# Substitutions at a nanobody interface with a PilZ domain

The binder covers a largely strand-built surface of a PilZ domain-containing protein from an Acidobacteriota bacterium. Nonpolar side chains lie there beside a short acidic helix and exposed backbone groups.

Target sequence: MSVRSFPASEQRRSKRVVTKIRASVLVNLKGRVERFPCIVVNRSEGGLRLRGSFRLKRGQGVEISFDDDLLTVQCRVRWVGEGEAGLETV

The starting binder is a 116-residue nanobody (VHH): QVQLVESGGGLVRTGGSLRLSCAASGSVSKYTTTKWYRQAPGLQREWIATIGNLGNTKYASSVEGRFTGSRENEETVYLYLNNLEPEDTAVYYCEVINVLLGQSYWGQGTQVTVSS

Computed backbone of the complex, before any changes:
């Protein structure tokens, strides 16, 4: 039996969780919502780093859907790189 | 510092209904998901429902059509149990998951007993 040494309340103060989670980027393109697969490679309360084949622009509003958890996170694109993007949660 | 309390369990006859609640105290992120589980004596804990942050839901096939989840707000979720059968007898637990922080919180559970 492994005893947890870290209280649950202290865990939510973590600055950033490094993990890889399958998700989808939901983008409104001229009134139509388009869904693109992605991998969330870094996450925190205030931000997400995504990897995937998508075309995002700095300042763009998007939603990130974590389908297994039925979670939808509203975000704004902060930076775009080759095959990656950094988002701020709203 | 987030504490969950499940409530609403009790003894009901077959065919009866109950409303369970999962209430969080403390600061709860708007980006959380709530899941319901149950555990009958001698069995493994079984996932039965997920209620997302926008109120969308999904269910295990064993309860779909009879159980309905709803989200009142960021702190409180309900699970309506309808057409209950003796096989639904279990302790029911809620789990609140902050996916962005990788944290989950559990309540102590509420007993549901369905008599013939």
């Amino acid at each position: 039996m492994s005893v947890r040494s870290f209280p649950a309340s202290e865990q939510r103060r973590s600055k950033r969780v490094v993990t890889k989670i399958r998700a989808s980027v939901l983008v409104n393109l001229k009134g139509r919502v388009e869904r693109f697969p992605c991998i969330v490679v870094n996450r925190s309360e205030g931000g997400l780093r995504l990897r995937g084949s998508f075309r995002l622009k700095r300042g763009q509003g998007v939603e990130i859907s974590f389908d297994d958890d039925l979670l939808t996170v509203q975000c704004r694109v902060r930076w775009v790189g080759e095959g990656e993007a950094g988002l701020e949660t709203v | 510092q987030v504490q969950l309390v499940e409530s609403g369990g009790g003894l009901v006859r077959t065919g009866g209904s109950l409303r369970l609640s999962c209430a969080a105290s403390g600061s709860v992120s708007k980006y959380t998901t709530t899941k319901w589980y149950r555990q009958a004596p001698g069995l493994q804990r079984e996932w039965i429902a997920t209620i997302g942050n926008l109120g969308n839901t999904k269910y295990a096939s064993s309860v779909e059509g009879r159980f309905t989840g709803s989200r009142e707000n960021e702190e409180t979720v309900y699970l309506y149990l309808n057409n209950l059968e003796p096989e639904d007898t279990a302790v029911y637990y809620c789990e609140v998951i902050n996916v962005l922080l990788g944290q989950s919180y559990w309540g102590q559970g509420t007993q549901v007993t369905v008599s013939s």

Every structure and effect described here comes from computation rather than measurement. Numbering is sequential along each chain and follows no antibody scheme. Substitutions are always in the binder, and each trial is compared with the parent, the best design up to that point.

Initially, the binder's CDR1 reaches target D69, V73, Q74 and V90, while CDR2 lies along target L70, L71 and T72. CDR3 meets target R43, E45, F66 and their neighbors.

## The CDR loops across the target face

Trial 1 combines N53→Y and L100→Y. Binder N53 hydrogen-bonds to the backbone of target L70 and T72 and rests on L71, while binder L100 lies against target E45 and V73. Predicted affinity is greatly lowered relative to the parent. No reliable pose emerges. The rings may be too bulky, but neither can be blamed individually.

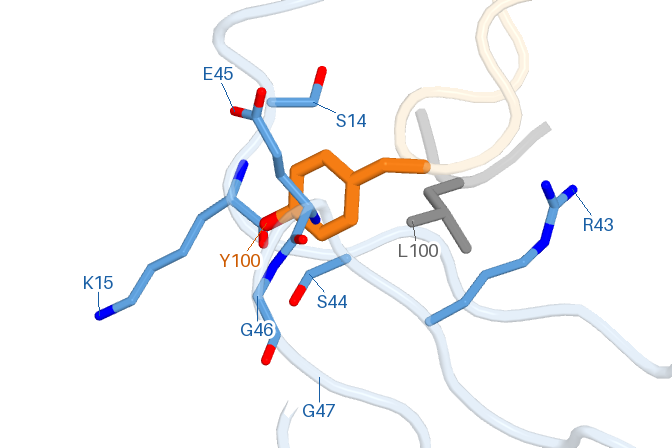
L100→Y overlaid on the parent's pose near target R43, S44 and E45, with the old side chain gray, the new one orange and target residues blue. Each close-up shows one of several predicted models, with close polar atoms joined by dashes; a bond that most other predictions lack is treated as absent in the text.

Trial 2 pairs T33→Y with L101→T. Binder T33 touches target D69 and hydrogen-bonds to its backbone, and binder L101 touches target E45. One would expect this variant to bind much more weakly. T101 keeps its contact, but Y33 lies on target L71 and the pose moves, breaking the salt bridge from binder K35 to target D69. Disruption around D69 is a plausible cause, although the substitutions are not separated.

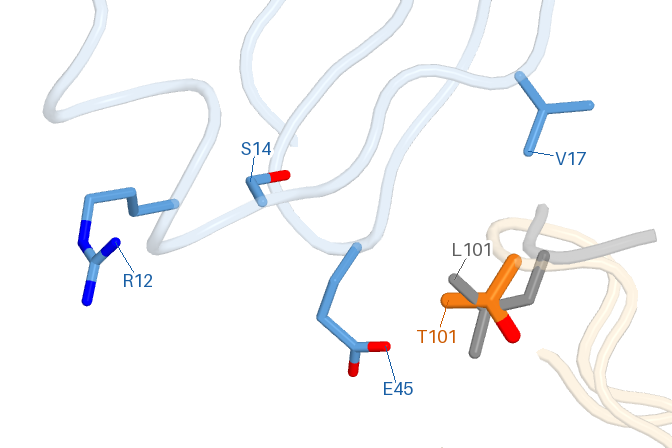
L101→T with target R12, S14, V17 and E45.

## CDR2 and the surface around target L70

Trial 3 makes N56→M, where the binder's asparagine rests against target L70. As modeled, the substitution leaves binding essentially unaffected. Methionine only grazes L70, so its added nonpolar surface apparently goes unused.

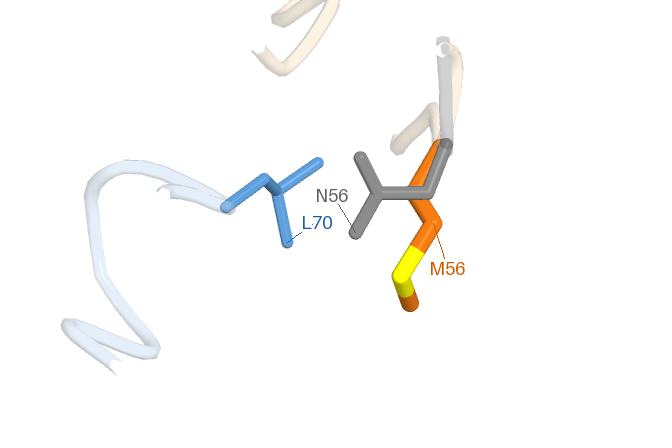
N56→M beside target L70.

Trial 4 makes G52→D, replacing a binder glycine in marginal contact with target D69 and L70. By prediction, the variant should bind far less tightly than the parent. It has no dependable pose. Aspartate probably crowds a close approach between the chains, and its charge may also repel target D69.

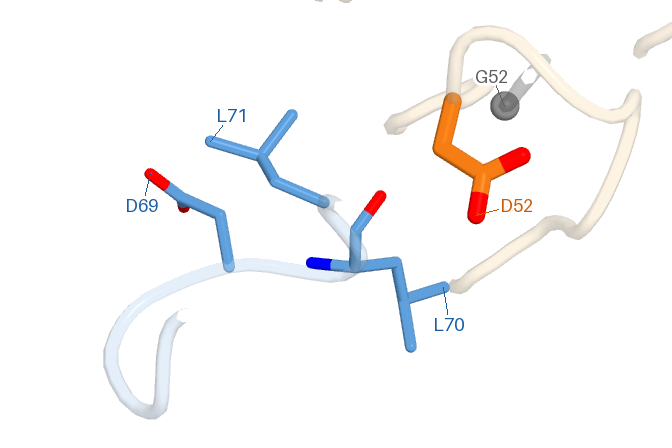
G52→D with target D69, L70 and L71.

Trial 5 combines G52→A with Y105→T in CDR3. The glycine skims target D69 and L70, and the tyrosine skims target R12. The pair produces much weaker predicted binding. A52 presses on L70, while T105 has no persistent partner. Binder Y31 loses its hydrogen bonds to target Q74 and V90, and binder N53 leaves target L71. Even a methyl group may displace the neighboring loops, though Y105→T could contribute.

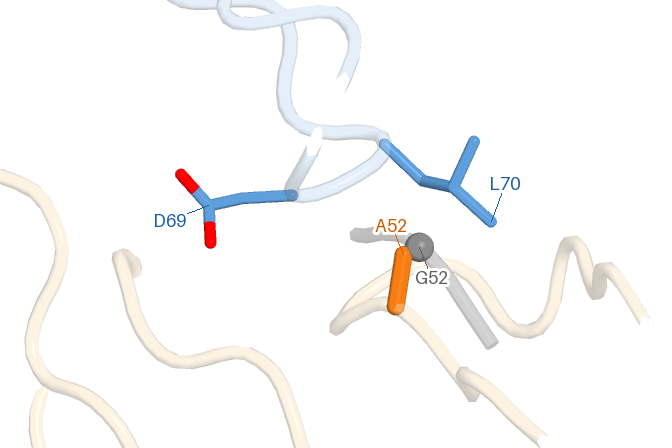
G52→A beside target D69 and L70.

Trial 6 pairs N56→T with K58→R. Both original residues touch target L70, and the lysine also hydrogen-bonds to the backbone of target D68. In the prediction, this variant probably binds better than the parent. R58 stays on L70 and bonds to the backbone of target D67 instead, while T56 makes only slight contact with L70. Arginine's reach and multiple donors may suit the acidic helix, but the gain belongs to the pair. Both substitutions are carried forward.

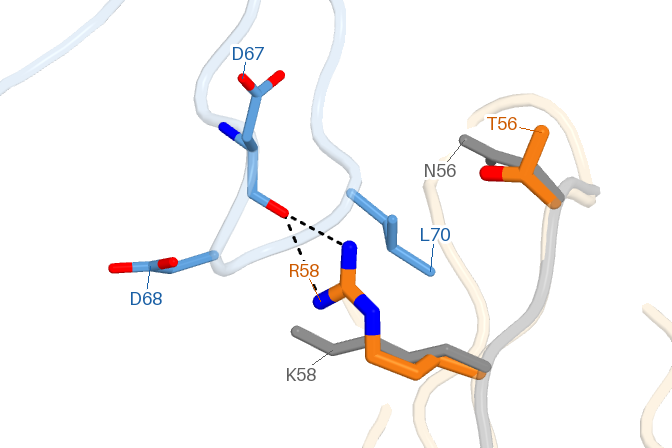
K58→R and N56→T with target D67, D68 and L70.

## The target's E63 edge and F66 patch

Trial 7 introduces L54→R and V99→L. Binder L54 rests on target T72. Binder V99 contacts target R43, F66, D69 and L71, with a backbone hydrogen bond to R43. Computed affinity is raised relative to the parent. R54 keeps the T72 contact and adds a salt bridge to target E63. L99 extends to target I21, and binder N53 regains a backbone hydrogen bond to target L70. Charge pairing and fuller packing are both plausible explanations, and both substitutions enter the parent.

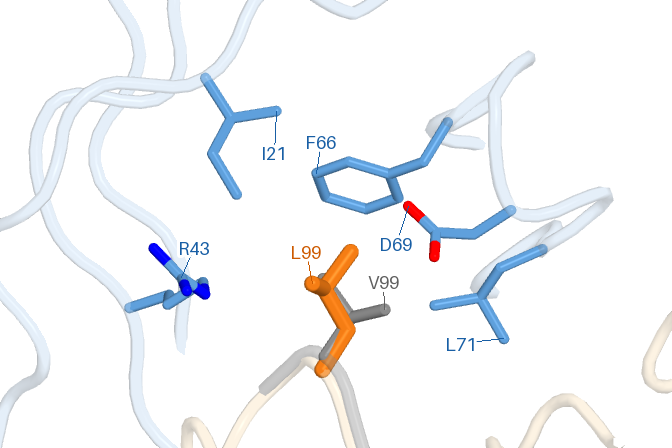
V99→L among target I21, R43, F66, D69 and L71.

Trial 8 combines T32→V and R54→K. Binder T32 brushes target L71, while binder R54 pairs with target E63 and lies on T72. This variant is expected to bind about as tightly as the parent. V32 remains peripheral, and K54 preserves the salt bridge and packing, which suggests that either long, positive side chain serves. The parent is retained.

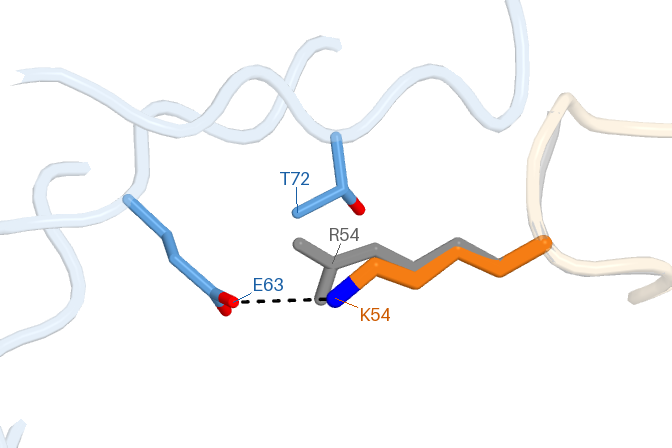
R54→K with target E63 and T72, the old binder overlaid on the new pose.

## CDR3 and the flanking CDR1 and CDR2 contacts

Trial 9 makes G102→D, at a binder position that lightly touches target V17 and R43. The modeled substitution appears to leave binding unchanged. D102 settles against V17 but forms no salt bridge with R43, which may be why the charge brings no benefit.

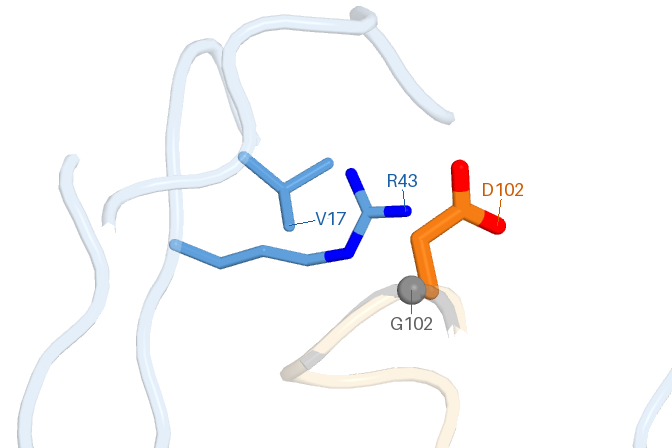
G102→D near target V17 and R43.

Trial 10 pairs Y31→F with L99→F. Binder Y31 lies on target V73 and hydrogen-bonds to the backbone of Q74 and V90. Binder L99 occupies the patch formed by target I21, F66, D69 and L71. The variant should bind far less tightly, according to the prediction. F31 touches target V73 and T89 but, lacking a hydroxyl, loses the hydrogen bonds. F99 keeps leucine's contacts and also leans on target R43. The missing hydroxyl is a likely cost, though crowding by F99 cannot be excluded.

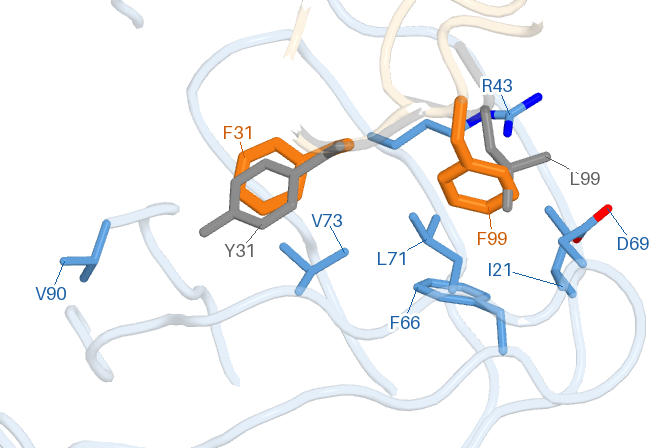
L99→F and Y31→F with target I21, R43, F66, D69, L71, V73 and V90.

Trial 11 combines G52→R, at the glycine bordering target D69 and L70, with L100→P, at the leucine lying on target E45 and V73. The computed result is much weaker binding. The complex has no well-defined pose. Arginine may not fit at position 52, and proline may distort CDR3, so either could be responsible.

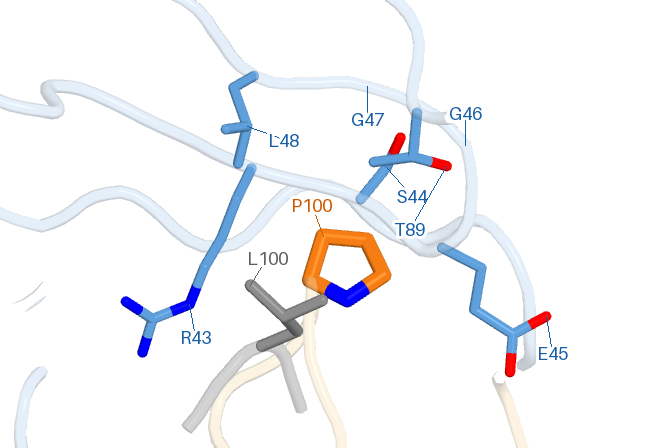
L100→P near target R43, S44, E45, L48 and T89.

Trial 12 pairs T50→I with L99→W. Binder T50 touches target L70, and binder L99 covers the target's F66 patch while bonding through its backbone to R43. The variant is predicted to bind much worse than the parent. I50 contacts target D69 and L70. W99 stays on the patch and hydrogen-bonds to D69, but the R43 bond disappears, as does binder T33's hold on D69. Added bulk from either substitution may disturb these polar contacts.

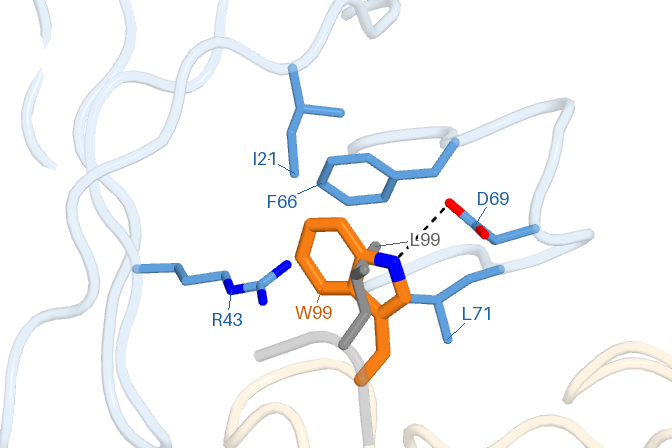
L99→W among target I21, R43, F66, D69 and L71.

Trial 13 introduces G52→S, next to target D69 and L70, and L100→G, which removes the side chain resting on target E45 and V73. Predicted affinity falls sharply. No credible pose is obtained. Crowding at position 52 and lost packing at position 100 are both possible, and the trial does not distinguish them.

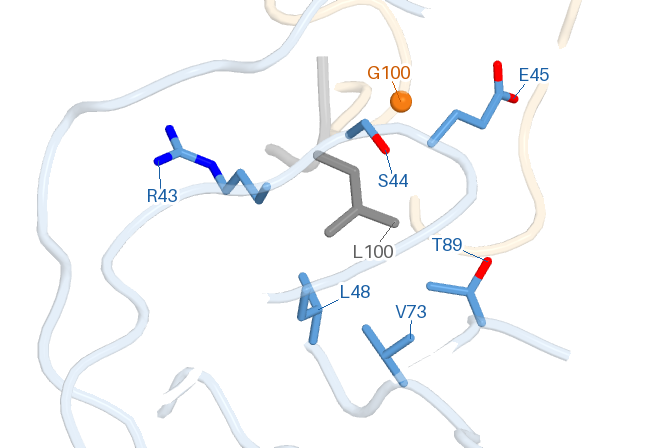
L100→G overlaid on the parent's pose near target R43, S44, E45, L48, V73 and T89.

Trial 14 makes L99→V alone, reverting the binder residue that spans target I21, F66, D69 and L71. One would expect binding about as tight as the parent's. Valine keeps the backbone bond to target R43 and most of the packing, though the I21 contact and binder N53's backbone bond to target L70 are lost. Their loss costs little, suggesting that L54→R supplied more of the gain in trial 7. The parent keeps L99.

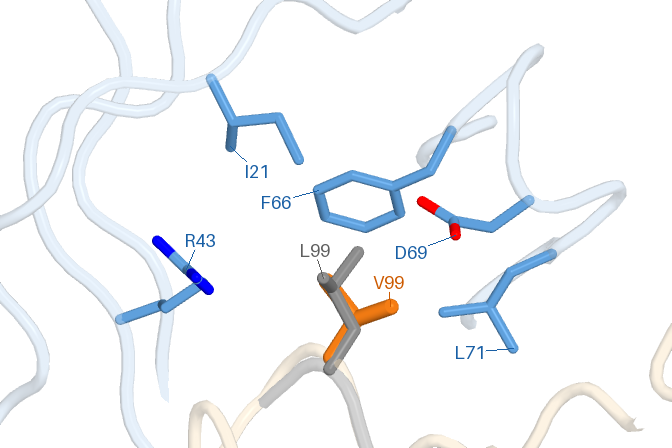
L99→V among target I21, R43, F66, D69 and L71.

Trial 15 combines G52→A and L100→R, replacing the glycine beside target D69 and L70 and the leucine on target E45 and V73. As modeled, the pair severely impairs binding. No trustworthy pose remains, so there is no evidence of R100 pairing with E45. A52 did allow a pose in trial 5, hinting that arginine adds to the disruption, although the parents differ.

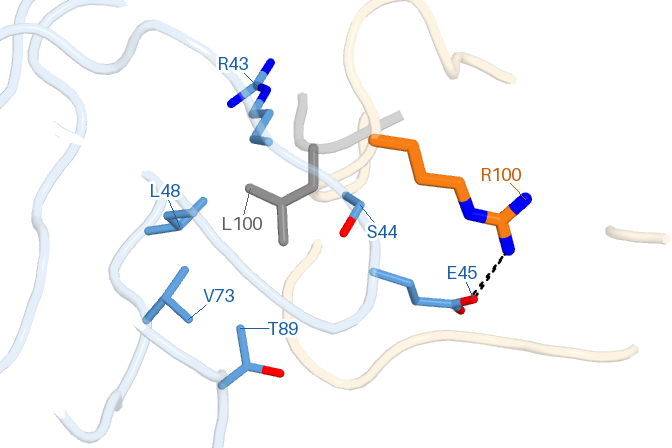
L100→R near target R43, S44, E45, L48, V73 and T89.

Trial 16 makes L99→N, where the binder's leucine lies across target I21, F66, D69 and L71. The variant should have far lower predicted affinity than the parent. N99 hydrogen-bonds to target R43 and D69 but gives up the packing. The pose moves, and binder L100 leaves target E45. Because asparagine is close to leucine in size, the likely problem is its polarity on a largely nonpolar patch.

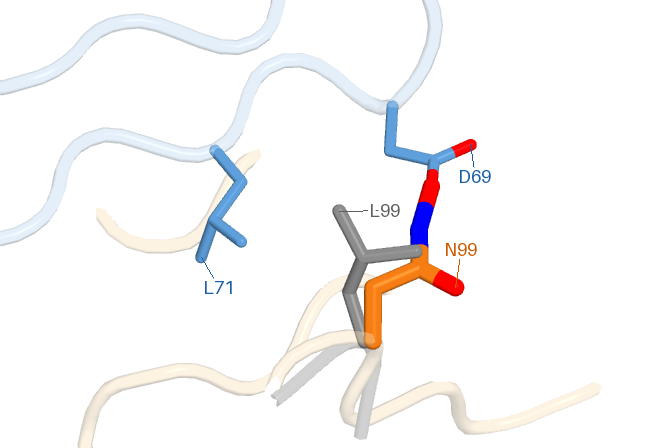
L99→N with target D69 and L71, the old binder overlaid on the new pose.

Trial 17 makes L101→A, shortening a binder side chain that rests against target E45. The substitution produces tighter predicted binding. Alanine still touches E45, while binder N98 gains a hydrogen bond to E45 and binder L100 reaches target F66. The smaller side chain may let CDR3 seat more closely. The substitution is kept.

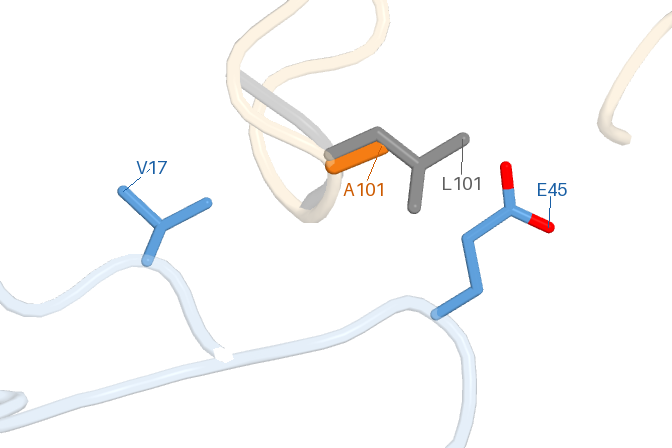
L101→A beside target V17 and E45.

## The whole interface

The best design carries L54→R, N56→T, K58→R, V99→L and L101→A. It is predicted to bind far better than the starting nanobody, and its interface is modeled with confidence.

Final sequence: QVQLVESGGGLVRTGGSLRLSCAASGSVSKYTTTKWYRQAPGLQREWIATIGNRGTTRYASSVEGRFTGSRENEETVYLYLNNLEPEDTAVYYCEVINLLAGQSYWGQGTQVTVSS

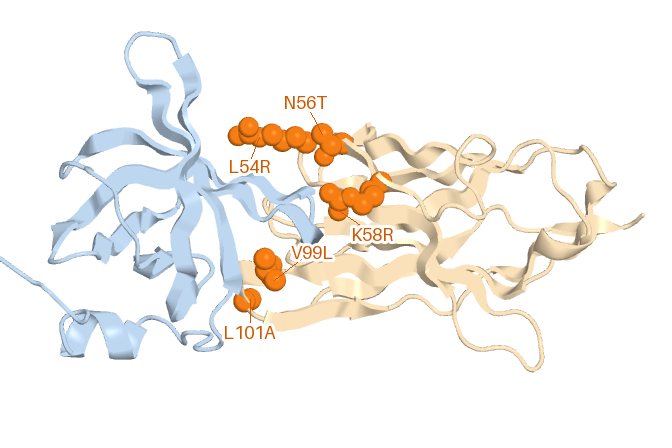
The final complex, with the target pale blue, the binder pale orange and side chains that differ from the start as orange spheres.

The predictions favor a nonpolar CDR3 center on the target's F66 patch. Binder position 99 suits leucine or valine, with its backbone bonded to target R43. Asparagine fares poorly there, as do aromatic residues, though these appear only in pairs. Leucine at 100 covers target E45, F66 and V73 and is worth retaining, although it is never replaced alone. Alanine is favored over leucine at 101, where it appears to let binder N98 reach target E45.

Around that center, the predictions favor polar groups that meet the target's backbone: binder Y31 at target Q74 and V90, T33 at D69, and N53 along L70 to T72. Arginine or lysine at binder position 54 pairs with target E63, and arginine at 58, introduced together with threonine at 56, reaches the acidic helix. The changes tried at binder positions 32 and 102 offer little.

The main things to avoid are polarity at binder position 99, extra bulk near target D69, and any side chain at binder position 52, since every variant lacking that glycine is predicted to bind much more weakly.